Reshaping a minibinder against an SRPBCC family protein

The surface this binder covers is a long, mostly oily stretch of an SRPBCC family protein from an Anaerolineae bacterium. Helices form most of it, with arginines among their nonpolar side chains, and neighboring strands and proline-rich loops supply the rest. The binder has 68 residues, arranged as two helices behind an acidic N-terminal loop.

Target sequence: MMKTFEHRSIIPGSAEQVMAFYATPNAPTKLTPPPIFFQINDDRRRSIKDGELEFTLWFGPIPFRWLSRHEPGSIEHSFIDRMLTGPMATWVHEHIVRDVPDGVEITDRIQIAHKGGIVGVFTRLFFDGLPLRLLFNFRQMATRAAVRRMTGQHTL

Starting binder: MEEEEEMTEEEREEIERLLELYKKKMKEFVVEMREEMRKEGFSKGEIDKFLKFIKKMERLFRDTLKFL

Predicted complex (target, then binder):
């Protein structure tokens, strides 16, 4: 069964700053909470909006290999991360970033379907509903911290 | 010098509420995982060992989010 997950937040900063952060090589690592470990296997992206990224998510000793294609999103400051092969039946993640009066609004919209069997039970524990909301609350905090570092000089 | 990794009190409270709900969801998933592993022919011992590992991983995940 396919469903749509959505997480929306507003942080200080600009859409340009958030998109620049997402384009950095280490952004996925900073956005992945321990004890989950993000390992880049092969990065063939030409930009955040174009190309393929192969990575492994490690849940302790358990690896989950993903092949993802990055595509342009629905607006200027947006992109899609589409799983081509991996542990989900469907995972299509649009990142939408918009300047708003109070800062920058980040919308994560994900089309999700789980496989059957053991893999599906496992992915429902981490990549759906409340667990996924926890993951994106973490990502919100990590993004806020990263953008803050981009905007100012630190005091001594 | 200055720490920039500060969570608001409201964000901390929201994470803790979600973590309590996650414990309940974990119980449901344990029941379902046991059934699926049994269907695939895993022994009771193998299932028990795997579920113990998964519960440990969930505890580490909760602890990590509490200290962010």
């Amino acid at each position: 069964m396919m469903k749509t997950f959505e997480h929306r937040s507003i942080i200080p900063g600009s859409a340009e700053q958030v998109m620049a952060f997402y384009a950095t090589p280490n952004a996925p690592t900073k956005l992945t909470p321990p004890p989950i470990f993000f390992q880049i296997n092969d990065d063939r992206r030409r930009s955040i909006k174009d190309g393929e990224l192969e990575f492994t998510l490690w849940f302790g000793p358990i690896p989950f290999r993903w092949l993802s294609r990055h595509e342009p999103g629905s607006i200027e400051h947006s992109f899609i991360d589409r799983m081509l092969t991996g542990p989900m039946a469907t995972w299509v993640h649009e990142h939408i970033v918009r300047d708003v009066p109070d800062g920058v609004e980040i919308t994560d919209r994900i089309q999700i379907a789980h496989k059957g069997g053991i893999v599906g039970v496992f992915t429902r524990l981490f990549f759906d509903g409340l667990p996924l909301r926890l993951l994106f609350n973490f990502r919100q905090m990590a993004t806020r911290a990263a953008v803050r570092r981009m905007t100012g000089q630190h005091t001594l | 010098m200055e720490e920039e990794e500060e969570m608001t009190e409201e964000e901390r409270e929201e994470i803790e509420r979600l973590l309590e709900l996650y414990k309940k969801k974990m119980k449901e998933f344990v029941v379902e995982m046991r059934e699926e592993m049994r269907k695939e022919g895993f022994s009771k011992g193998e299932i028990d060992k795997f579920l113990k590992f998964i519960k440990k991983m969930e505890r580490l995940f909760r602890d990590t989010l509490k200290f962010l």

All structures and binding outcomes here are computational estimates, and none has been measured. Each trial makes its changes to the reference, the best design up to that point, which at first is the starting binder.

Trial 1 makes M1->W + M7->Q in the N-terminal loop, where M1 has no lasting contact and M7 lies against the target's M141. Predicted binding is essentially unchanged, and the reference stays. W1 finds no partner, and Q7 only grazes the target's R144, so the methionine contact from position 7 appears dispensable.

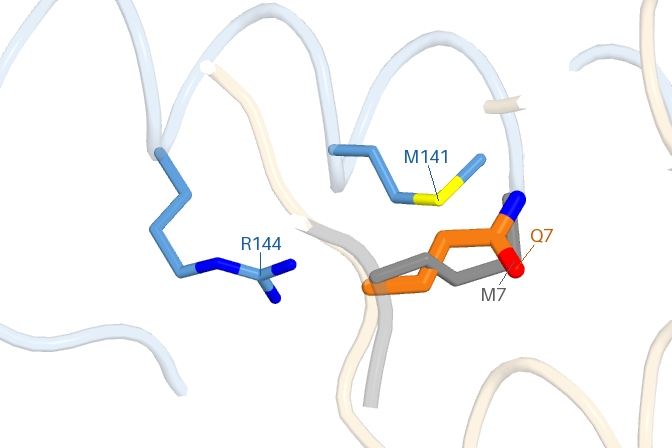
M7->Q near the target's M141 and R144, with the old side chain in gray, the new one in orange and target residues in blue. The close-ups each come from a single predicted structure, whose polar contacts are dashed; the discussion ignores those that don't recur across predictions.

Trial 2 tests L21->N + E36->R in the first helix. L21 touches the target's L130, and E36 rests on its G117 and V121. Predicted affinity is lower, and the pair is dropped. The variant cannot be placed reliably on the target, so its contacts are unknown. Asparagine is a poor partner for leucine, and arginine brings bulk and reverses a charge; either could be responsible.

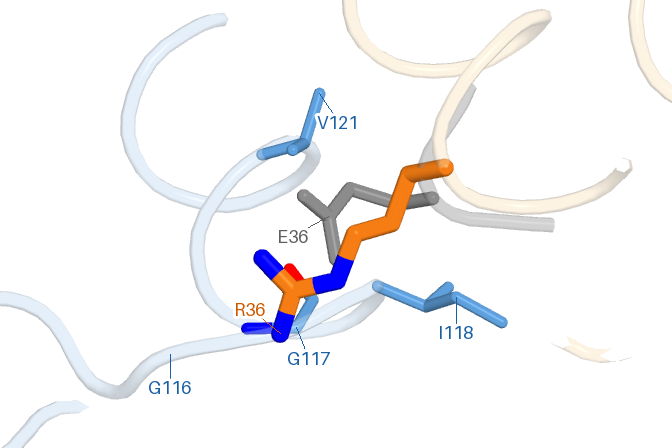
E36->R by the target's G117, I118 and V121, with the variant laid onto the reference pose.

In trial 3, F42->L alters the loop between the helices, where F42 touches the target's I118. The variant is predicted to bind about as well as the reference and is not kept. L42 makes no persistent contact, but the binder's M33, M37 and E40 also meet I118 in the reference, which may make the ring redundant.

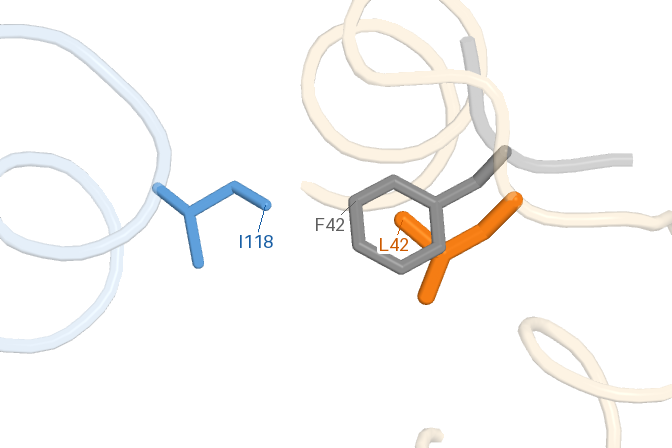
F42->L beside the target's I118.

Trial 4 combines E4->Y + E11->Y. E4, in the N-terminal loop, forms a salt bridge with the target's R149, and E11, early in the first helix, forms one with R144. This variant is a poorer predicted binder and is set aside. Its modelled position is uncertain. Tyrosine cannot balance an arginine's charge, so losing one or both bridges is a plausible cause.

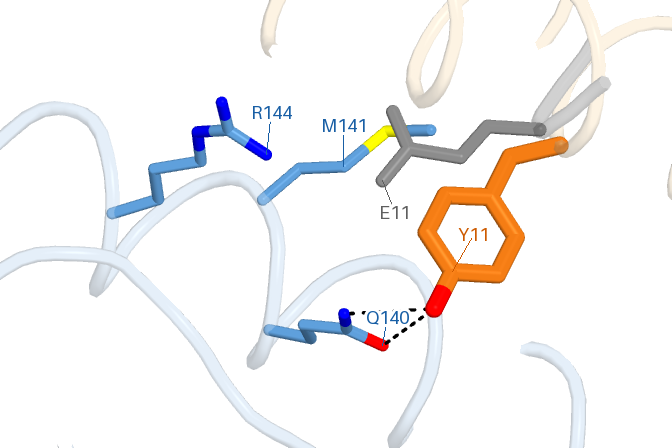
E11->Y near the target's Q140, M141 and R144.

Trial 5 makes F50->I in the second helix, where the ring just brushes the target's I62. The change is expected to reduce affinity and is rejected. No dependable binding mode emerges, and such a faint contact does not explain the loss. Perhaps isoleucine, which branches close to the backbone, fits poorly at this point in the helix.

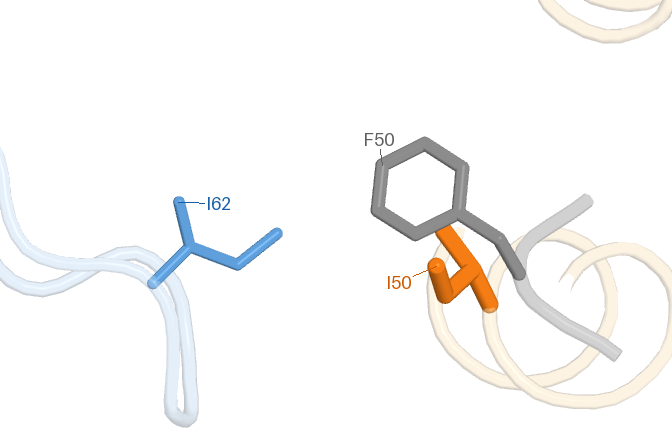
F50->I beside the target's I62.

Trial 6 makes E5->I, at an N-terminal loop position with no consistent target contact. Predicted affinity is much higher, and this design becomes the reference. I5 settles against the target's F138, M141 and A142, while the binder's E11 and L68 also come to touch M141. The likely reason is that a nonpolar side chain can bury itself on this patch, where a glutamate would pay heavily to shed its water. An anchor here may also steady the loop.

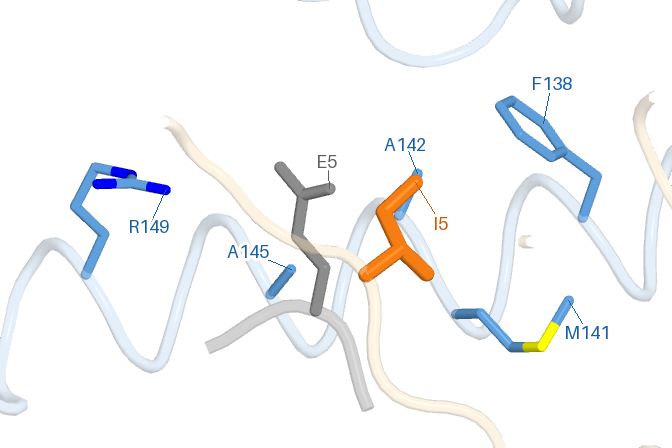
E5->I with the target's F138, M141, A142, A145 and R149.

Trial 7 pairs E3->R + E32->P. In the new reference, loop residue E3 lies against the target's R149 and forms a salt bridge with it. E32, in the first helix, touches the target's V121 and bridges to R124. The variant is predicted to bind far more weakly and is discarded. Its placement is too doubtful to read contacts from. Proline tends to break a helix, and R3 could repel R149, but their effects cannot be separated.

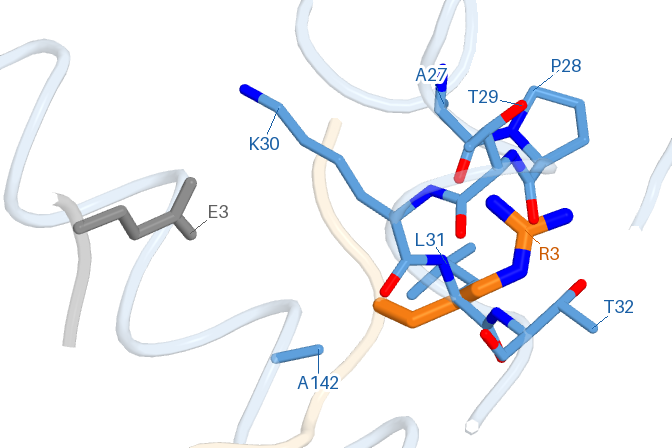
E3->R near the target's A27 to T32 segment and A142, with the variant laid onto the reference pose.

Trial 8 makes E11->T. This first-helix glutamate now hydrogen-bonds to the target's Q140, leans on M141 and pairs with R144. Predicted binding is sharply reduced, so E11 stays. Although no trustworthy complex is available to inspect, the single change shows that the position matters. Threonine is short and uncharged, and probably cannot stand in for glutamate's reach or its negative tip.

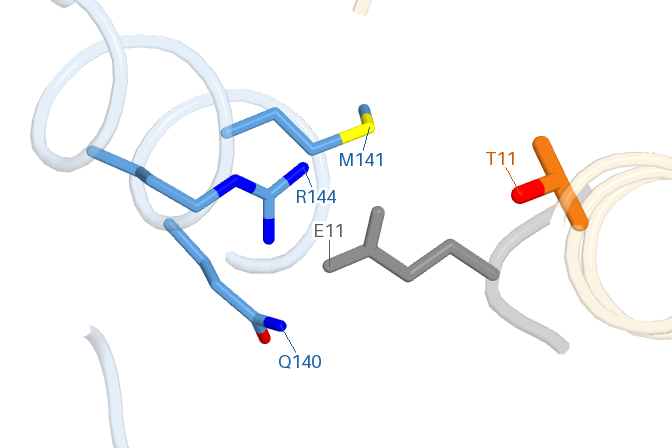
E11->T by the target's Q140, M141 and R144, with the variant laid onto the reference pose.

In trial 9, M33->D + L60->Y changes both helices. M33 nestles among the target's I118, V121 and F122, and L60 touches its P35. The result is a much poorer predicted binder, and neither change is kept. The model gives no clear docking arrangement. Burying aspartate in an oily cluster is the obvious suspect, though the larger tyrosine may contribute.

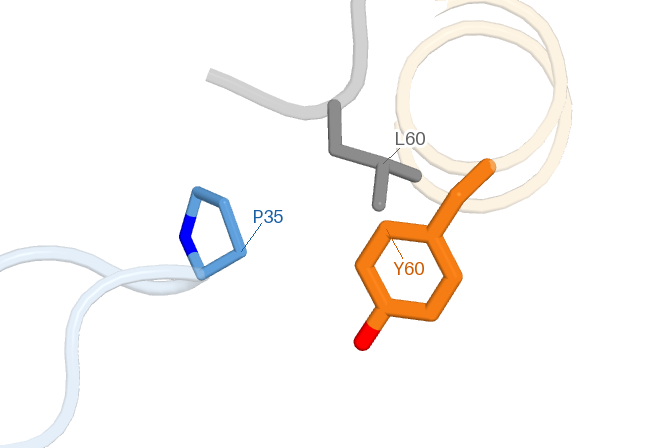
L60->Y by the target's P35, with the variant laid onto the reference pose.

Trial 10 tests E36->R alone, at a first-helix position that now contacts the target's G117, I118 and V121. Predicted affinity is far lower, and the reference is retained. R36 keeps only the contact with G117. Elsewhere, the binder's E32 loses its bridge to the target's R124, and F50 leaves the target's I62. Arginine seems to unsettle the fit beyond its own site, and it may also account for the loss in trial 2.

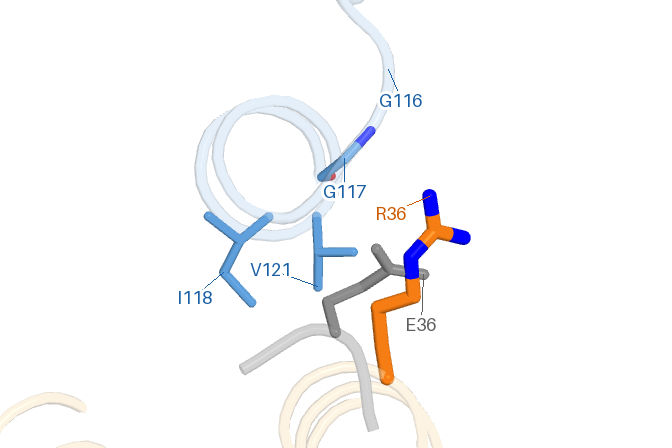
E36->R with the target's G116, G117, I118 and V121.

Trial 11 makes I5->D + L60->F. I5 covers the target's F138, M141 and A142, while L60, in the second helix, meets its P35. The pair is expected to reduce affinity greatly and is not adopted. F60 still touches P35. D5 instead forms a hydrogen bond to the backbone of the target's A145 and a salt bridge with R148, and the binder's E11 slips off M141. Together with trial 6, this suggests that polar bonds do not repay the loss of the nonpolar anchor, although F60 is not tested separately.

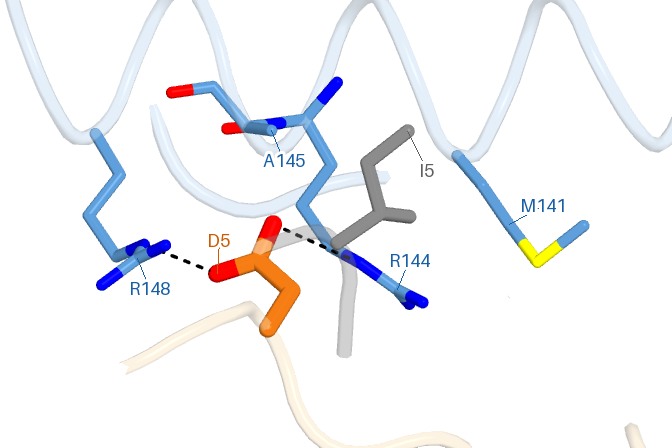
I5->D near the target's M141, R144, A145 and R148, with the reference binder laid onto the new pose.

Trial 12 combines E3->W + F50->L. E3 pairs with the target's R149, and F50 now lies against its I62 and F122. Predicted binding stays about level, leaving the reference in place. W3 has no stable partner, L50 only skims I62, and the binder's L18 loses touch with the target's L130. However, the binder's E4 takes over the bridge to R149, so neighboring glutamates apparently cover for each other. Leucine also seems acceptable at position 50, which hints that the trouble in trial 5 is specific to isoleucine, though the references differ.

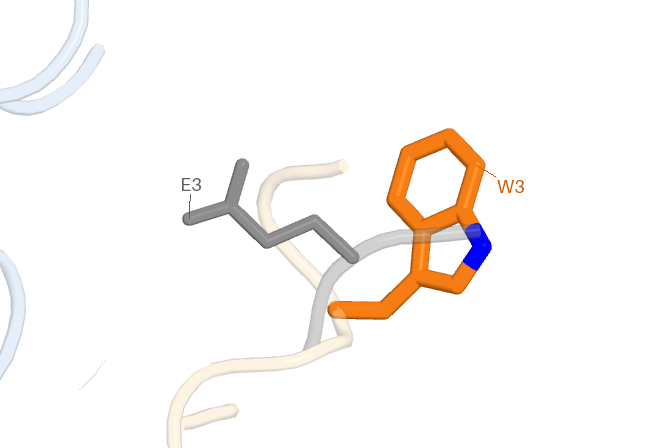
E3->W, with the reference binder laid onto the new pose and no target residue close enough to draw.

Trial 13 tests L19->M + E32->R in the first helix. L19 contacts the target's L134, and E32 touches V121 while bridging to R124. Predicted affinity falls steeply, and both changes are dropped. M19 makes only glancing contact with L134. R32 still meets V121 but puts a positive charge close to R124. Repulsion there, a looser fit at position 19, or both could explain the result.

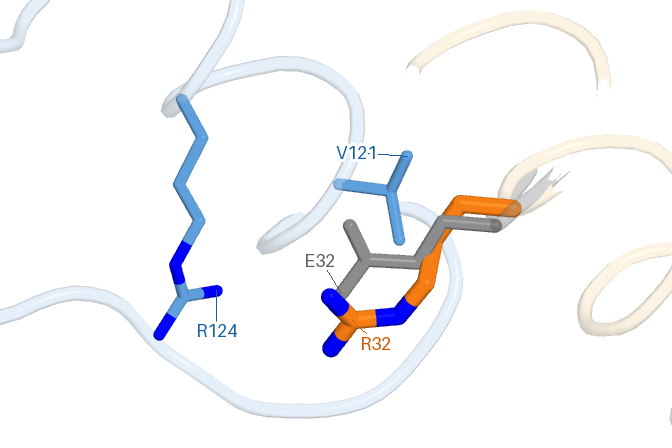
E32->R beside the target's V121 and R124.

Trial 14 makes F29->L + E32->Q, about a turn apart on the first helix. F29 rests on the target's R124 and L125, and E32 has its V121 contact and R124 bridge. The variant is predicted to bind more tightly and becomes the reference. L29 reaches V121 as well as R124 and L125, while Q32 keeps V121 and gives up the salt bridge. The binder's I54 gains the target's L125, although L18 loses L130, Y22 loses its nonpolar contact with L125, and E36 loses V121. A smaller side chain at 29 may let the helices seat better, but the credit belongs to the pair. The bridge from position 32 appears not to be essential.

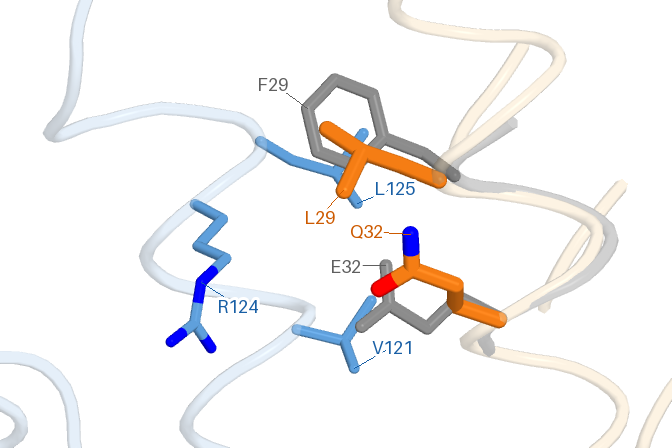
F29->L + E32->Q with the target's V121, R124 and L125.

In trial 15, L29->E replaces the leucine that sits against the target's V121, R124 and L125. Predicted binding is greatly reduced, so L29 remains. E29 gains a salt bridge with R124 and still touches L125, but it leaves V121, and the binder's M33 loses the target's I118. As at position 5, a new charge pair seems a poor exchange for covering a nonpolar patch.

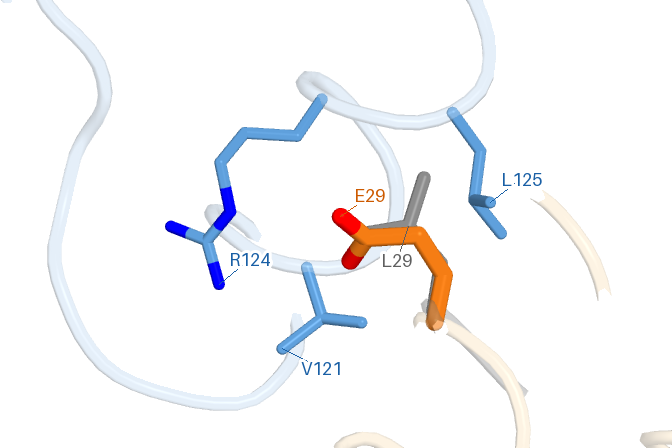
L29->E with the target's V121, R124 and L125.

Trial 16 pairs K25->Y + L60->A. K25, in the first helix, lightly brushes the target's L130, and L60 touches its P35. Predicted affinity is about the same, and the reference holds. Y25 hydrogen-bonds to the backbone of the target's R124 and lies along R124, L130 and P131, while even the small A60 reaches P35. The added contacts may be worth little, or trimming position 60 may offset them.

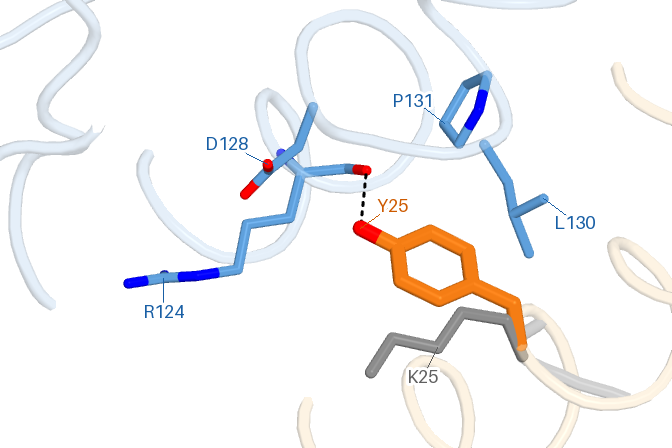
K25->Y with the target's R124, D128, L130 and P131.

Trial 17 makes K25->Y + M57->L. K25 has its faint contact with the target's L130, and M57, in the second helix, lies against its P35 and F59. This is neither a better nor a poorer predicted binder, and it is not carried forward. Y25 repeats its contacts from trial 16, and L57 adds the target's F122 to P35 and F59. The binder's L18 and Y22 gain L130, and F61 gains F126. The fuller interface does not explain the flat result.

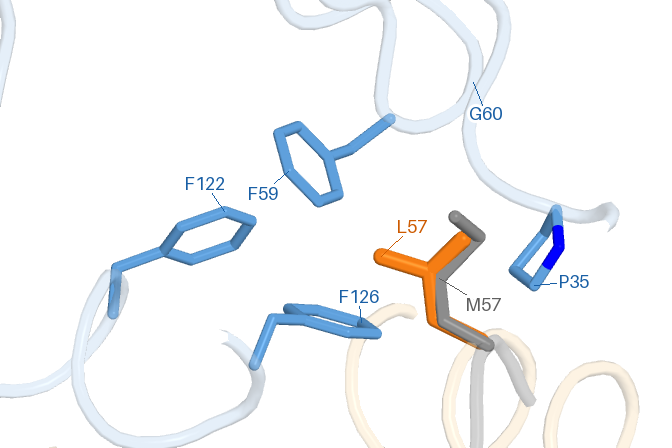
M57->L with the target's P35, F59, G60, F122 and F126.

Trial 18 tests M57->L alone, at the same site against the target's P35 and F59. Predicted binding is again unchanged, and M57 stays. L57 keeps both partners and this time touches the target's F126. Methionine and leucine seem interchangeable here, and comparison with trial 17 suggests that Y25 adds little despite its contacts.

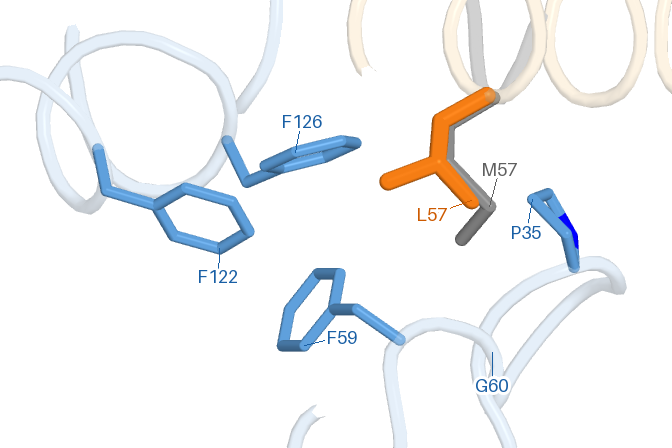
M57->L as a single change, with the target's P35, F59, G60, F122 and F126.

The best design overall is the one from trial 14, carrying E5->I + F29->L + E32->Q. Its predicted affinity is much higher than that of the starting binder, and its interface is modelled with confidence.

Final binder: MEEEIEMTEEEREEIERLLELYKKKMKELVVQMREEMRKEGFSKGEIDKFLKFIKKMERLFRDTLKFL

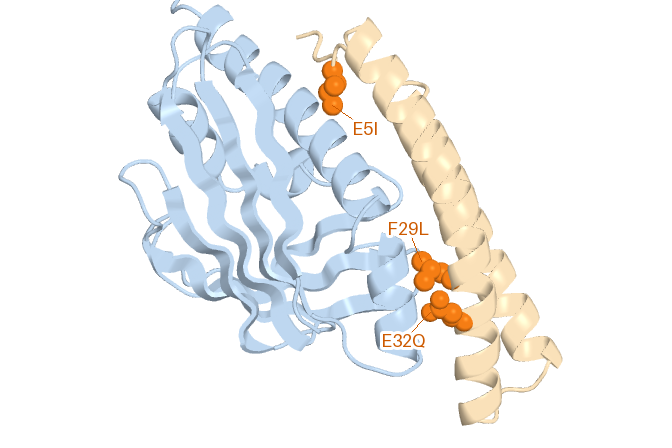
The whole final complex, with the target in pale blue, the binder in pale orange and side chains that differ from the start as orange spheres.

Against this target, the predictions favor nonpolar cover, supported by a well-placed acid. The clearest preferences are isoleucine at binder position 5, over the target's F138, M141 and A142, and glutamate at 11, facing Q140 and R144. Leucine at 29, against the target's V121, R124 and L125, is favored together with a neutral glutamine at 32. The binder's L19 on the target's L134 and M33 among I118, V121 and F122 look worth preserving, though each is changed only as part of a pair. The second helix lays nonpolar side chains along the target's P34, P35, F59, I62 and F122, with some latitude at binder positions 57 and 60. Positions 1, 3, 7, 25 and 42 also tolerate some replacements.

The predictions disfavor acids at binder positions 5 and 29, even when they form salt bridges, as well as threonine at 11, arginine at 36 and isoleucine at 50. Paired changes also cast doubt on proline or arginine at 32 and aspartate at 33. Extra contacts alone do not raise predicted affinity; the largest gain comes from giving a patch of the target's oily surface a side chain of matching chemistry.